The target was an adenylate cyclase from Bacillaceae, possibly a single domain of the enzyme. Its site comprised helical residues near both ends of the sequence and an adjoining loop. The binder was a 121-residue nanobody, numbered here sequentially along its chain. All structures and binding outcomes were computed predictions, and none was measured in an assay.

Target sequence: MQEIEIELKNLLTKEEFETCLTHYNQDLANAKKQINHYFETPDFQLKARGAALRIREKNNHYTMTLKEPHKDALLETHANMSEAEARQFIHNQDTFPSLIAEALNRLDINQGALIYGGQLRTERLEFEEDGLLIVLDKSHYHGLTDYELEIEGPSVASVEAKLNQLLSQLAISKKQTPNKIARFYQALQQRNANHN

Starting nanobody: QVQLVESGGGLVQAGGSLRLSCAASGFTFRSPSMAWYRQAPGKEREWVAAIGSIPGITRYADSVKGRFTISRDNAKNTVYLQMNSLKPEDTAVYYCNVLVVYPSGSSEDYWGQGTQVTVSA

Modelled complex:
């Protein structure tokens, strides 16, 4: 199935993240845990198209998602998988679900060149405010921890307005925020450079 | 139309104090957050302190925490940085920054011209 997602993100310092938790009366102990399993070509063909491919594991549910640009938003193509199918795919890179394969073909991606890049673990709090989805993430990958505010909603204008309101209210600095898969691979490349 | 003017810089001995001011015009303070940044010669501009529009929300860089205090006077459209126990490494040009959020929901950053702070050993 496919859906359109409109979102803005802002990386947070640990202190900014804690301020958001206090502001929203949220407790990280109540966060939902999820694991993203990322795939990419060795020469980063998905990144070159502004796309990302993952299998998300949450509560023993597995979903393959291809994200790709769509005007001012993201087009997300989802395929549900069993645990067995997801494990098999991670180890062997089997045949992609048909909608995912069609989307990869439209992007001119060599499906045979996609390889498993590893996992990113996230503790996620999400809730609605003013018709928008507010998301607070604490993520762990490659020995790093980062924190992120994400706002999703029906229009760029409404999402932008909420983000700017929070930045001003809570004295949070605006930060360039690559998506999670970009941060994941950037950290992996840096870690490999440090080891030789 | 939005203008920010920093003042209060100067030369001071280590252990001394200075109070920086940033006078703003062309908007009201009720919505904006304000921040101080600094840039030492040959270094990138770094964040120092910020104050939000919600009362009591302030933030400090670790290097200045406990020594610097940010405050605001909305009636004067002015933000202050009280700098105590100054060290030579605090030597920099200090810049005022304001994030203005418009009724449309969009935002814009404005910067002052900067004021020099020099801390002698």
């Amino acid at each position: 199935m496919q859906e359109i997602e409109i979102e803005l993100k802002n990386l947070l310092t640990k202190e900014e993240f804690e301020t958001c938790l206090t502001h929203y009366n949220q407790d990280l102990a109540n966060a939902k845990k999820q694991i993203n399993h990322y795939f990419e070509t060795p020469d980063f063909q998905l990144k070159a198209r502004g796309a990302a491919l993952r299998i998300r594991e949450k509560n023993n549910h597995y979903t393959m998602t291809l994200k790709e640009p769509h005007k001012d938003a993201l087009l997300e193509t989802h395929a549900n998988m069993s645990e067995a199918e997801a494990r098999q795919f991670i180890h062997n890179q089997d045949t992609f679900p048909s909608l995912i394969a069609e989307a990869l073909n439209r992007l001119d991606i060599n499906q045979g060149a996609l390889i498993y890049g590893g996992q990113l673990r996230t503790e996620r709090l999400e809730f609605e405010e003013d018709g928008l989805l507010i998301v607070l993430d604490k993520s762990h990958y490659h020995g790093l921890t980062d924190y992120e505010l994400e706002i999703e909603g029906p229009s760029v204008a409404s999402v932008e307005a909420k983000l700017n309101q929070l930045l001003s209210q809570l004295a949070i600095s605006k930060k360039q925020t690559p998506n999670k898969i970009a941060r994941f691979y950037q950290a992996l490349q840096q870690r490999n450079a440090n080891h030789n | 139309q939005v203008q920010l003017v920093e003042s209060g810089g100067g030369l001071v001995q280590a252990g001394g104090s200075l109070r920086l001011s940033c006078a703003a015009s062309g908007f009201t303070f009720r919505s904006p957050s304000m921040a101080w940044y600094r840039q030492a010669p040959g270094k990138e501009r770094e964040w120092v302190a910020a104050i939000g529009s919600i009362p009591g929300i302030t933030r400090y860089a670790d290097s200045v925490k406990g020594r610097f205090t940010i405050s605001r006077d909305n009636a004067k459209n002015t933000v202050y940085l009280q700098m105590n126990s100054l060290k030579p490494e605090d030597t920099a040009v200090y810049y005022c920054n304001v994030l203005v959020v418009y009724p449309s929901g969009s935002s814009e950053d404005y910067w002052g011209q900067g004021t020099q702070v020099t801390v002698s050993a």

The first step was I54→G/S106→G. In the binder's CDR2, I54 packed against target Q169 and hydrogen-bonded with it backbone to backbone, while S106 in CDR3 grazed target E160 and N164. Under these changes, predicted affinity moved downward. G54 kept the backbone bond and binder S53 gained bonds to target S168 and Q169, but the isoleucine's packing vanished, as did binder R59's bond to target L170. Those losses, or floppier loops, may have outweighed the gains.

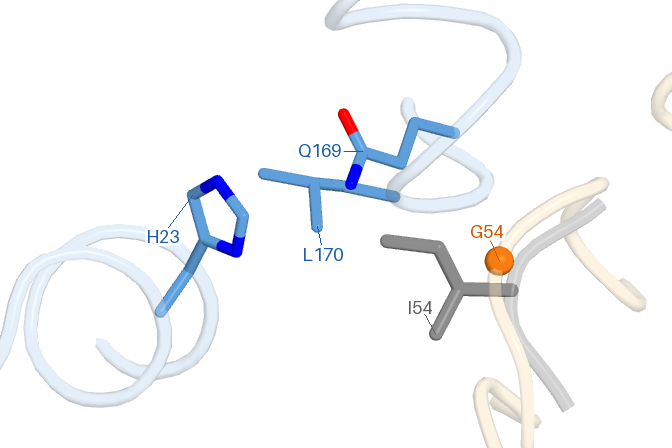
I54→G near target H23, Q169 and L170, with the old side chain gray, the new one orange and target residues blue. Here and below, any dashes link polar atoms that lie close in one sampled model; the discussion ignores those that don't recur across predictions.

The starting design next received S31→E/G52→S/I54→Y/R59→Q. S31 in CDR1 brushed target S168, G52 lay beside S168, Q169 and A171, and I54 held Q169. R59 packed against target E16, T19 and A171 and hydrogen-bonded to T19 and the L170 and A171 backbone. My read was a large predicted loss in affinity. No reliable pose emerged. Glutamine lacks arginine's reach and charge, a plausible cost beside an acidic helix, though any of the changes could have contributed.

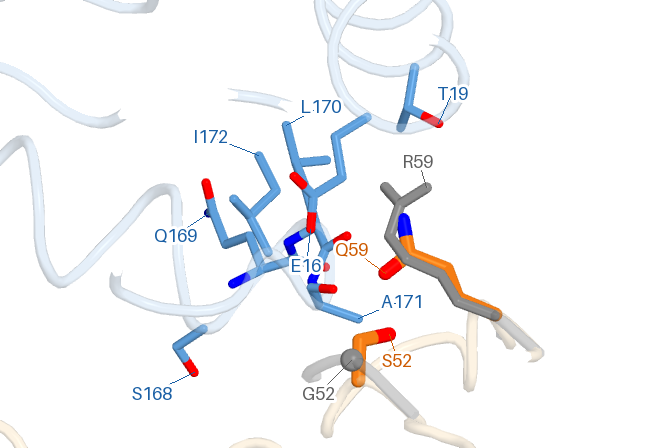
R59→Q and G52→S, overlaid on the earlier pose, near target E16, T19 and S168 through I172.

G52→S/G105→S replaced the glycine beside target S168 and a CDR3 glycine whose backbone bonded to target N164. Relative to the running best, this made the modelled interaction far weaker. The binder could not be placed with confidence. Glycine fits tight spaces and unusual backbone angles, and either position may have needed that.

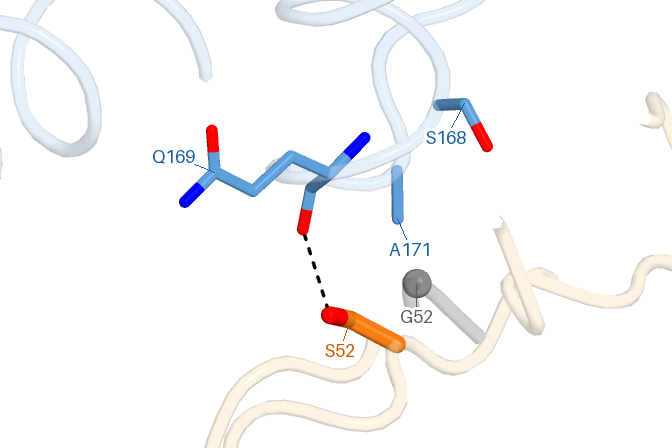
G52→S beside target S168, Q169 and A171.

S31→I/I54→G altered the serine skimming target S168 and the isoleucine resting on Q169. Versus the running best, this variant was predicted to be much the weaker binder. Its pose was uncertain, leaving no contacts to explain the drop.

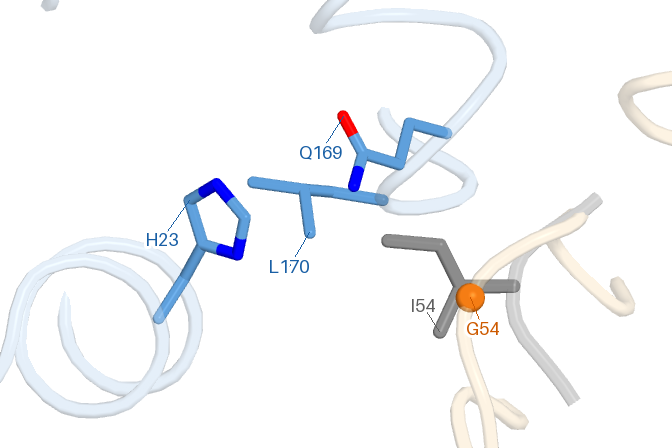
I54→G near target H23, Q169 and L170.

L99→V/S107→A fell within CDR3, where L99 lightly touched target L167 and S168, and S107 both packed against and hydrogen-bonded to N164. Next to the running best, the variant was expected to bind better, and it replaced the starting design. V99 had no consistent target contact, and A107 kept only the packing. The serine's bond was evidently dispensable, but the contacts did not explain the gain.

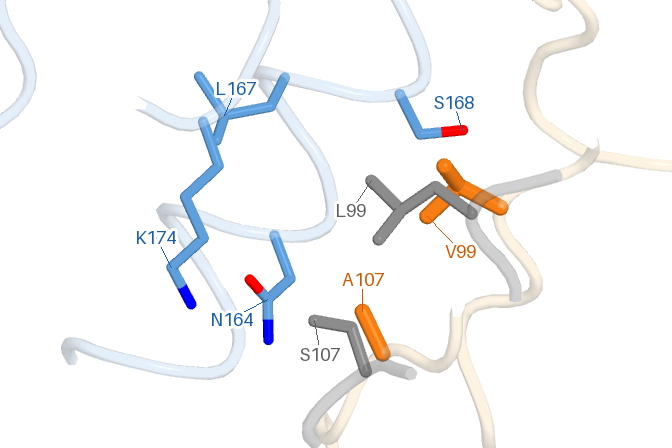
S107→A and L99→V near target N164, L167, S168 and K174.

I57→D/T58→L changed neighbors in CDR2: I57 leaned on target L170, and T58 just reached E15. With this pair, computed affinity fell steeply. No dependable pose remained. Aspartate would put a charge against a leucine, a likely penalty, although its effect was not separated from that of L58.

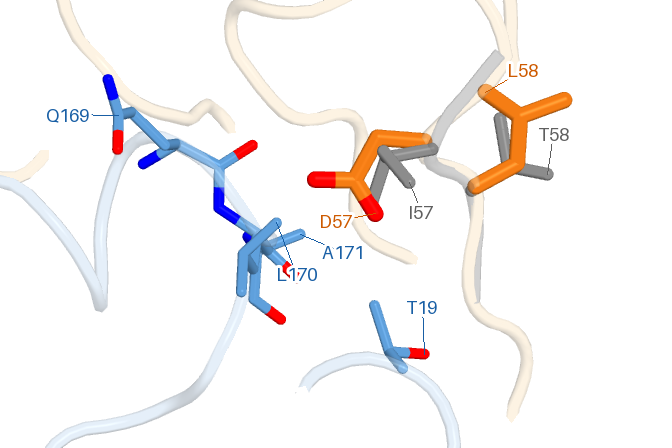
I57→D and T58→L, overlaid on the earlier pose, near target T19, Q169, L170 and A171.

S53→A/I57→T involved the same isoleucine and a serine that bonded backbone to backbone with target S168. I read the prediction as a large loss in affinity. The binding position became unclear. Alanine could in principle keep a backbone bond, so the missing hydroxyl or a more polar partner for target L170 seemed likelier causes.

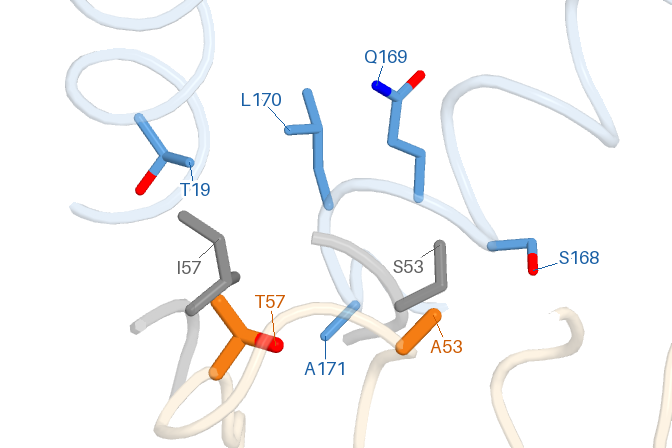
I57→T and S53→A near target T19 and S168 through A171.

In R30→S/I51→S/V99→F/S104→D, only I51 had a target contact to begin with, a faint one with A171. Relative to the running best, the predicted interaction grew stronger, and all four changes were carried forward. F99 packed against target N164, L167 and S168, while S30 and D104 stayed clear and S51 still grazed A171. Binder R59 gained packing on target E15, and binder K65 formed a salt bridge to it. The aromatic ring plausibly covered helix surface that valine could not reach, but it was not tested alone.

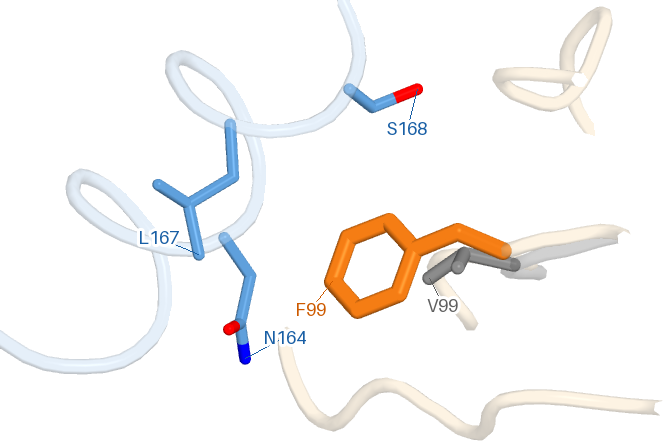
V99→F beside target N164, L167 and S168.

S31→I/I54→G was then tried on this new background, where S31 still skimmed target S168 and I54 still packed against and bonded to Q169. Versus the running best, the variant was predicted to be the stronger binder, and it took over. I31 remained peripheral and G54 kept the backbone bond. The hydroxyl of binder S53 gained bonds to target S168 and the S168 and Q169 backbone, while R59 lost its E16 packing and T19 bond, and the K65 salt bridge disappeared. Glycine may have let CDR2 settle closer. Since the same pair had fared badly earlier, any benefit apparently depended on the intervening changes.

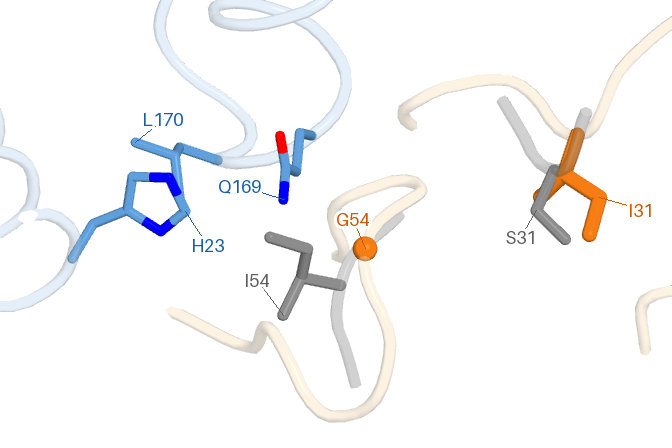
I54→G and S31→I, with target H23, Q169 and L170.

S53→I/G54→T/R59→V/G105→L replaced residues that hydrogen-bonded to target S168, Q169, the L170–A171 backbone and N164, respectively. R59 by now also formed salt bridges with target E15 and E16. Next to the running best, this variant was modelled to bind far worse. It found no convincing pose, perhaps because it removed a hydroxyl and a charge while adding bulk at both glycines.

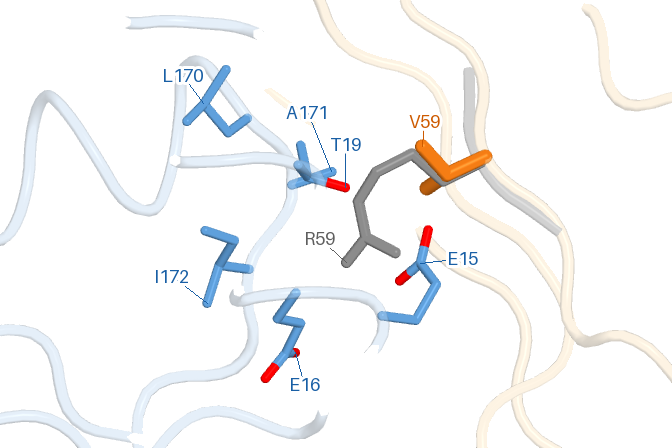
R59→V, overlaid on the earlier pose, near target E15, E16, T19 and L170 through I172.

A50→L/S106→Y enlarged a CDR2 residue barely reaching target A171 and a CDR3 residue skirting E160 and N164. Under these changes, expected affinity dropped sharply. L50 packed against A171, Y106 only grazed N164, and binder R59 gained contacts with target E16, T19 and A171, while binder F99 lost its packing on target K174. The added bulk may have shifted the fit, but the contacts hardly explained so large a fall.

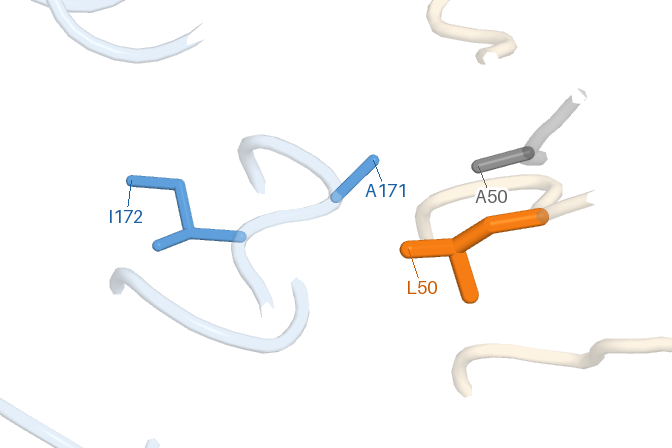
A50→L beside target A171 and I172.

I31→V/I57→V shortened the isoleucines that brushed target S168 and packed against L170. My read was probably no real difference in predicted affinity, and the running best stayed. Both valines preserved those contacts, suggesting that a smaller branched, nonpolar side chain was enough for L170.

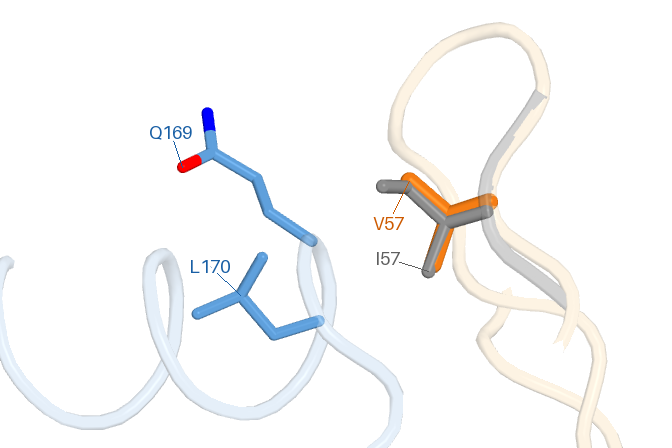
I57→V beside target Q169 and L170.

P32→Y/S33→I/G52→K/G54→M centered on target S168, which P32 and G52 grazed and S33 packed against, while G54 bonded to the Q169 backbone. Relative to the running best, the computed interaction became much weaker. No pose could be trusted. Every replacement was larger, so crowding against the helix end was a reasonable guess.

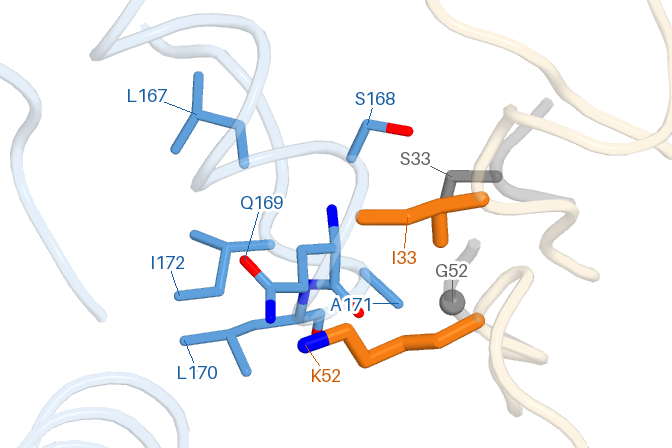
G52→K and S33→I, overlaid on the earlier pose, near target L167 through I172.

G105→S/D109→R changed the glycine bonded to target N164 and a CDR3 aspartate at the edge of K174. Versus the running best, this variant was predicted to be the weaker binder by far. Its placement was unresolved. Serine may have strained the loop, or arginine may have repelled the target's lysine.

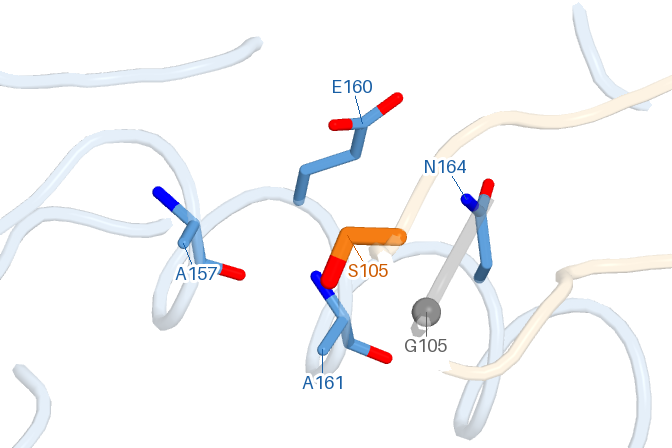
G105→S, overlaid on the earlier pose, near target A157, E160, A161 and N164.

S33→A/G52→L/S53→A/I57→L altered the serines packing against and bonding to target S168, the glycine between them and the target loop's A171, and the isoleucine on L170. Next to the running best, it was expected to bind far worse. Again there was no credible pose. Lost hydroxyls, crowding at position 52 or leucine's different shape at 57 could each have mattered.

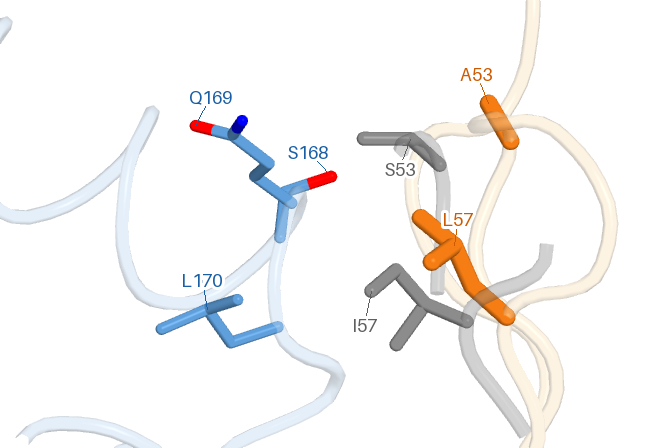
S53→A and I57→L near target S168, Q169 and L170.

The best design overall carried R30→S/S31→I/I51→S/I54→G/L99→F/S104→D/S107→A. It had a confidently modelled interface and was predicted to bind far better than the start.

Final nanobody: QVQLVESGGGLVQAGGSLRLSCAASGFTFSIPSMAWYRQAPGKEREWVAASGSGPGITRYADSVKGRFTISRDNAKNTVYLQMNSLKPEDTAVYYCNVFVVYPDGSAEDYWGQGTQVTVSA

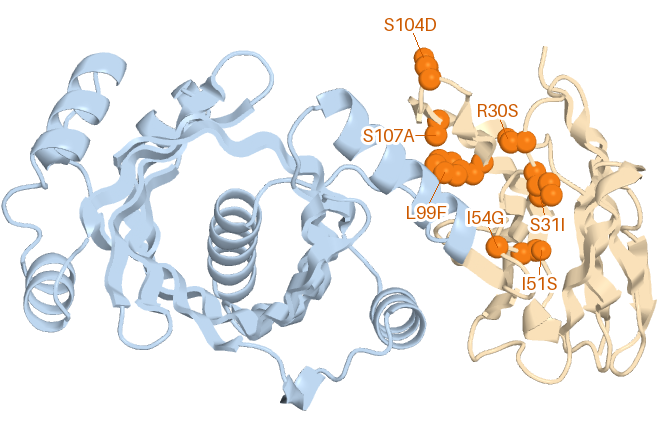
The final complex, with the target pale blue, the binder pale orange and side chains differing from the start as orange spheres.

The predictions favored a binder that fitted closely around target S168 and Q169, with serines at 33 and 53, the latter supplying a hydrogen-bonding hydroxyl, and glycine at 52. Glycine at 54 was favored only after other changes. Target L170 suited isoleucine or valine at 57. R59 offered a long, positive side chain for target E15 and E16 and the L170–A171 backbone, with framework W47 also packing on E15. In CDR3, aromatic F99 covered target N164, L167, S168 and K174, while nonpolar V101 and A107 and the G105 backbone met N164.

The predictions disfavored variants that added a side chain at 52 or 105, removed the hydroxyl at 53 or the arginine at 59, put a polar residue at 57, or enlarged 50 and 106 together. Because these changes always came in groups, each was a warning about a position whose individual cost remained unknown.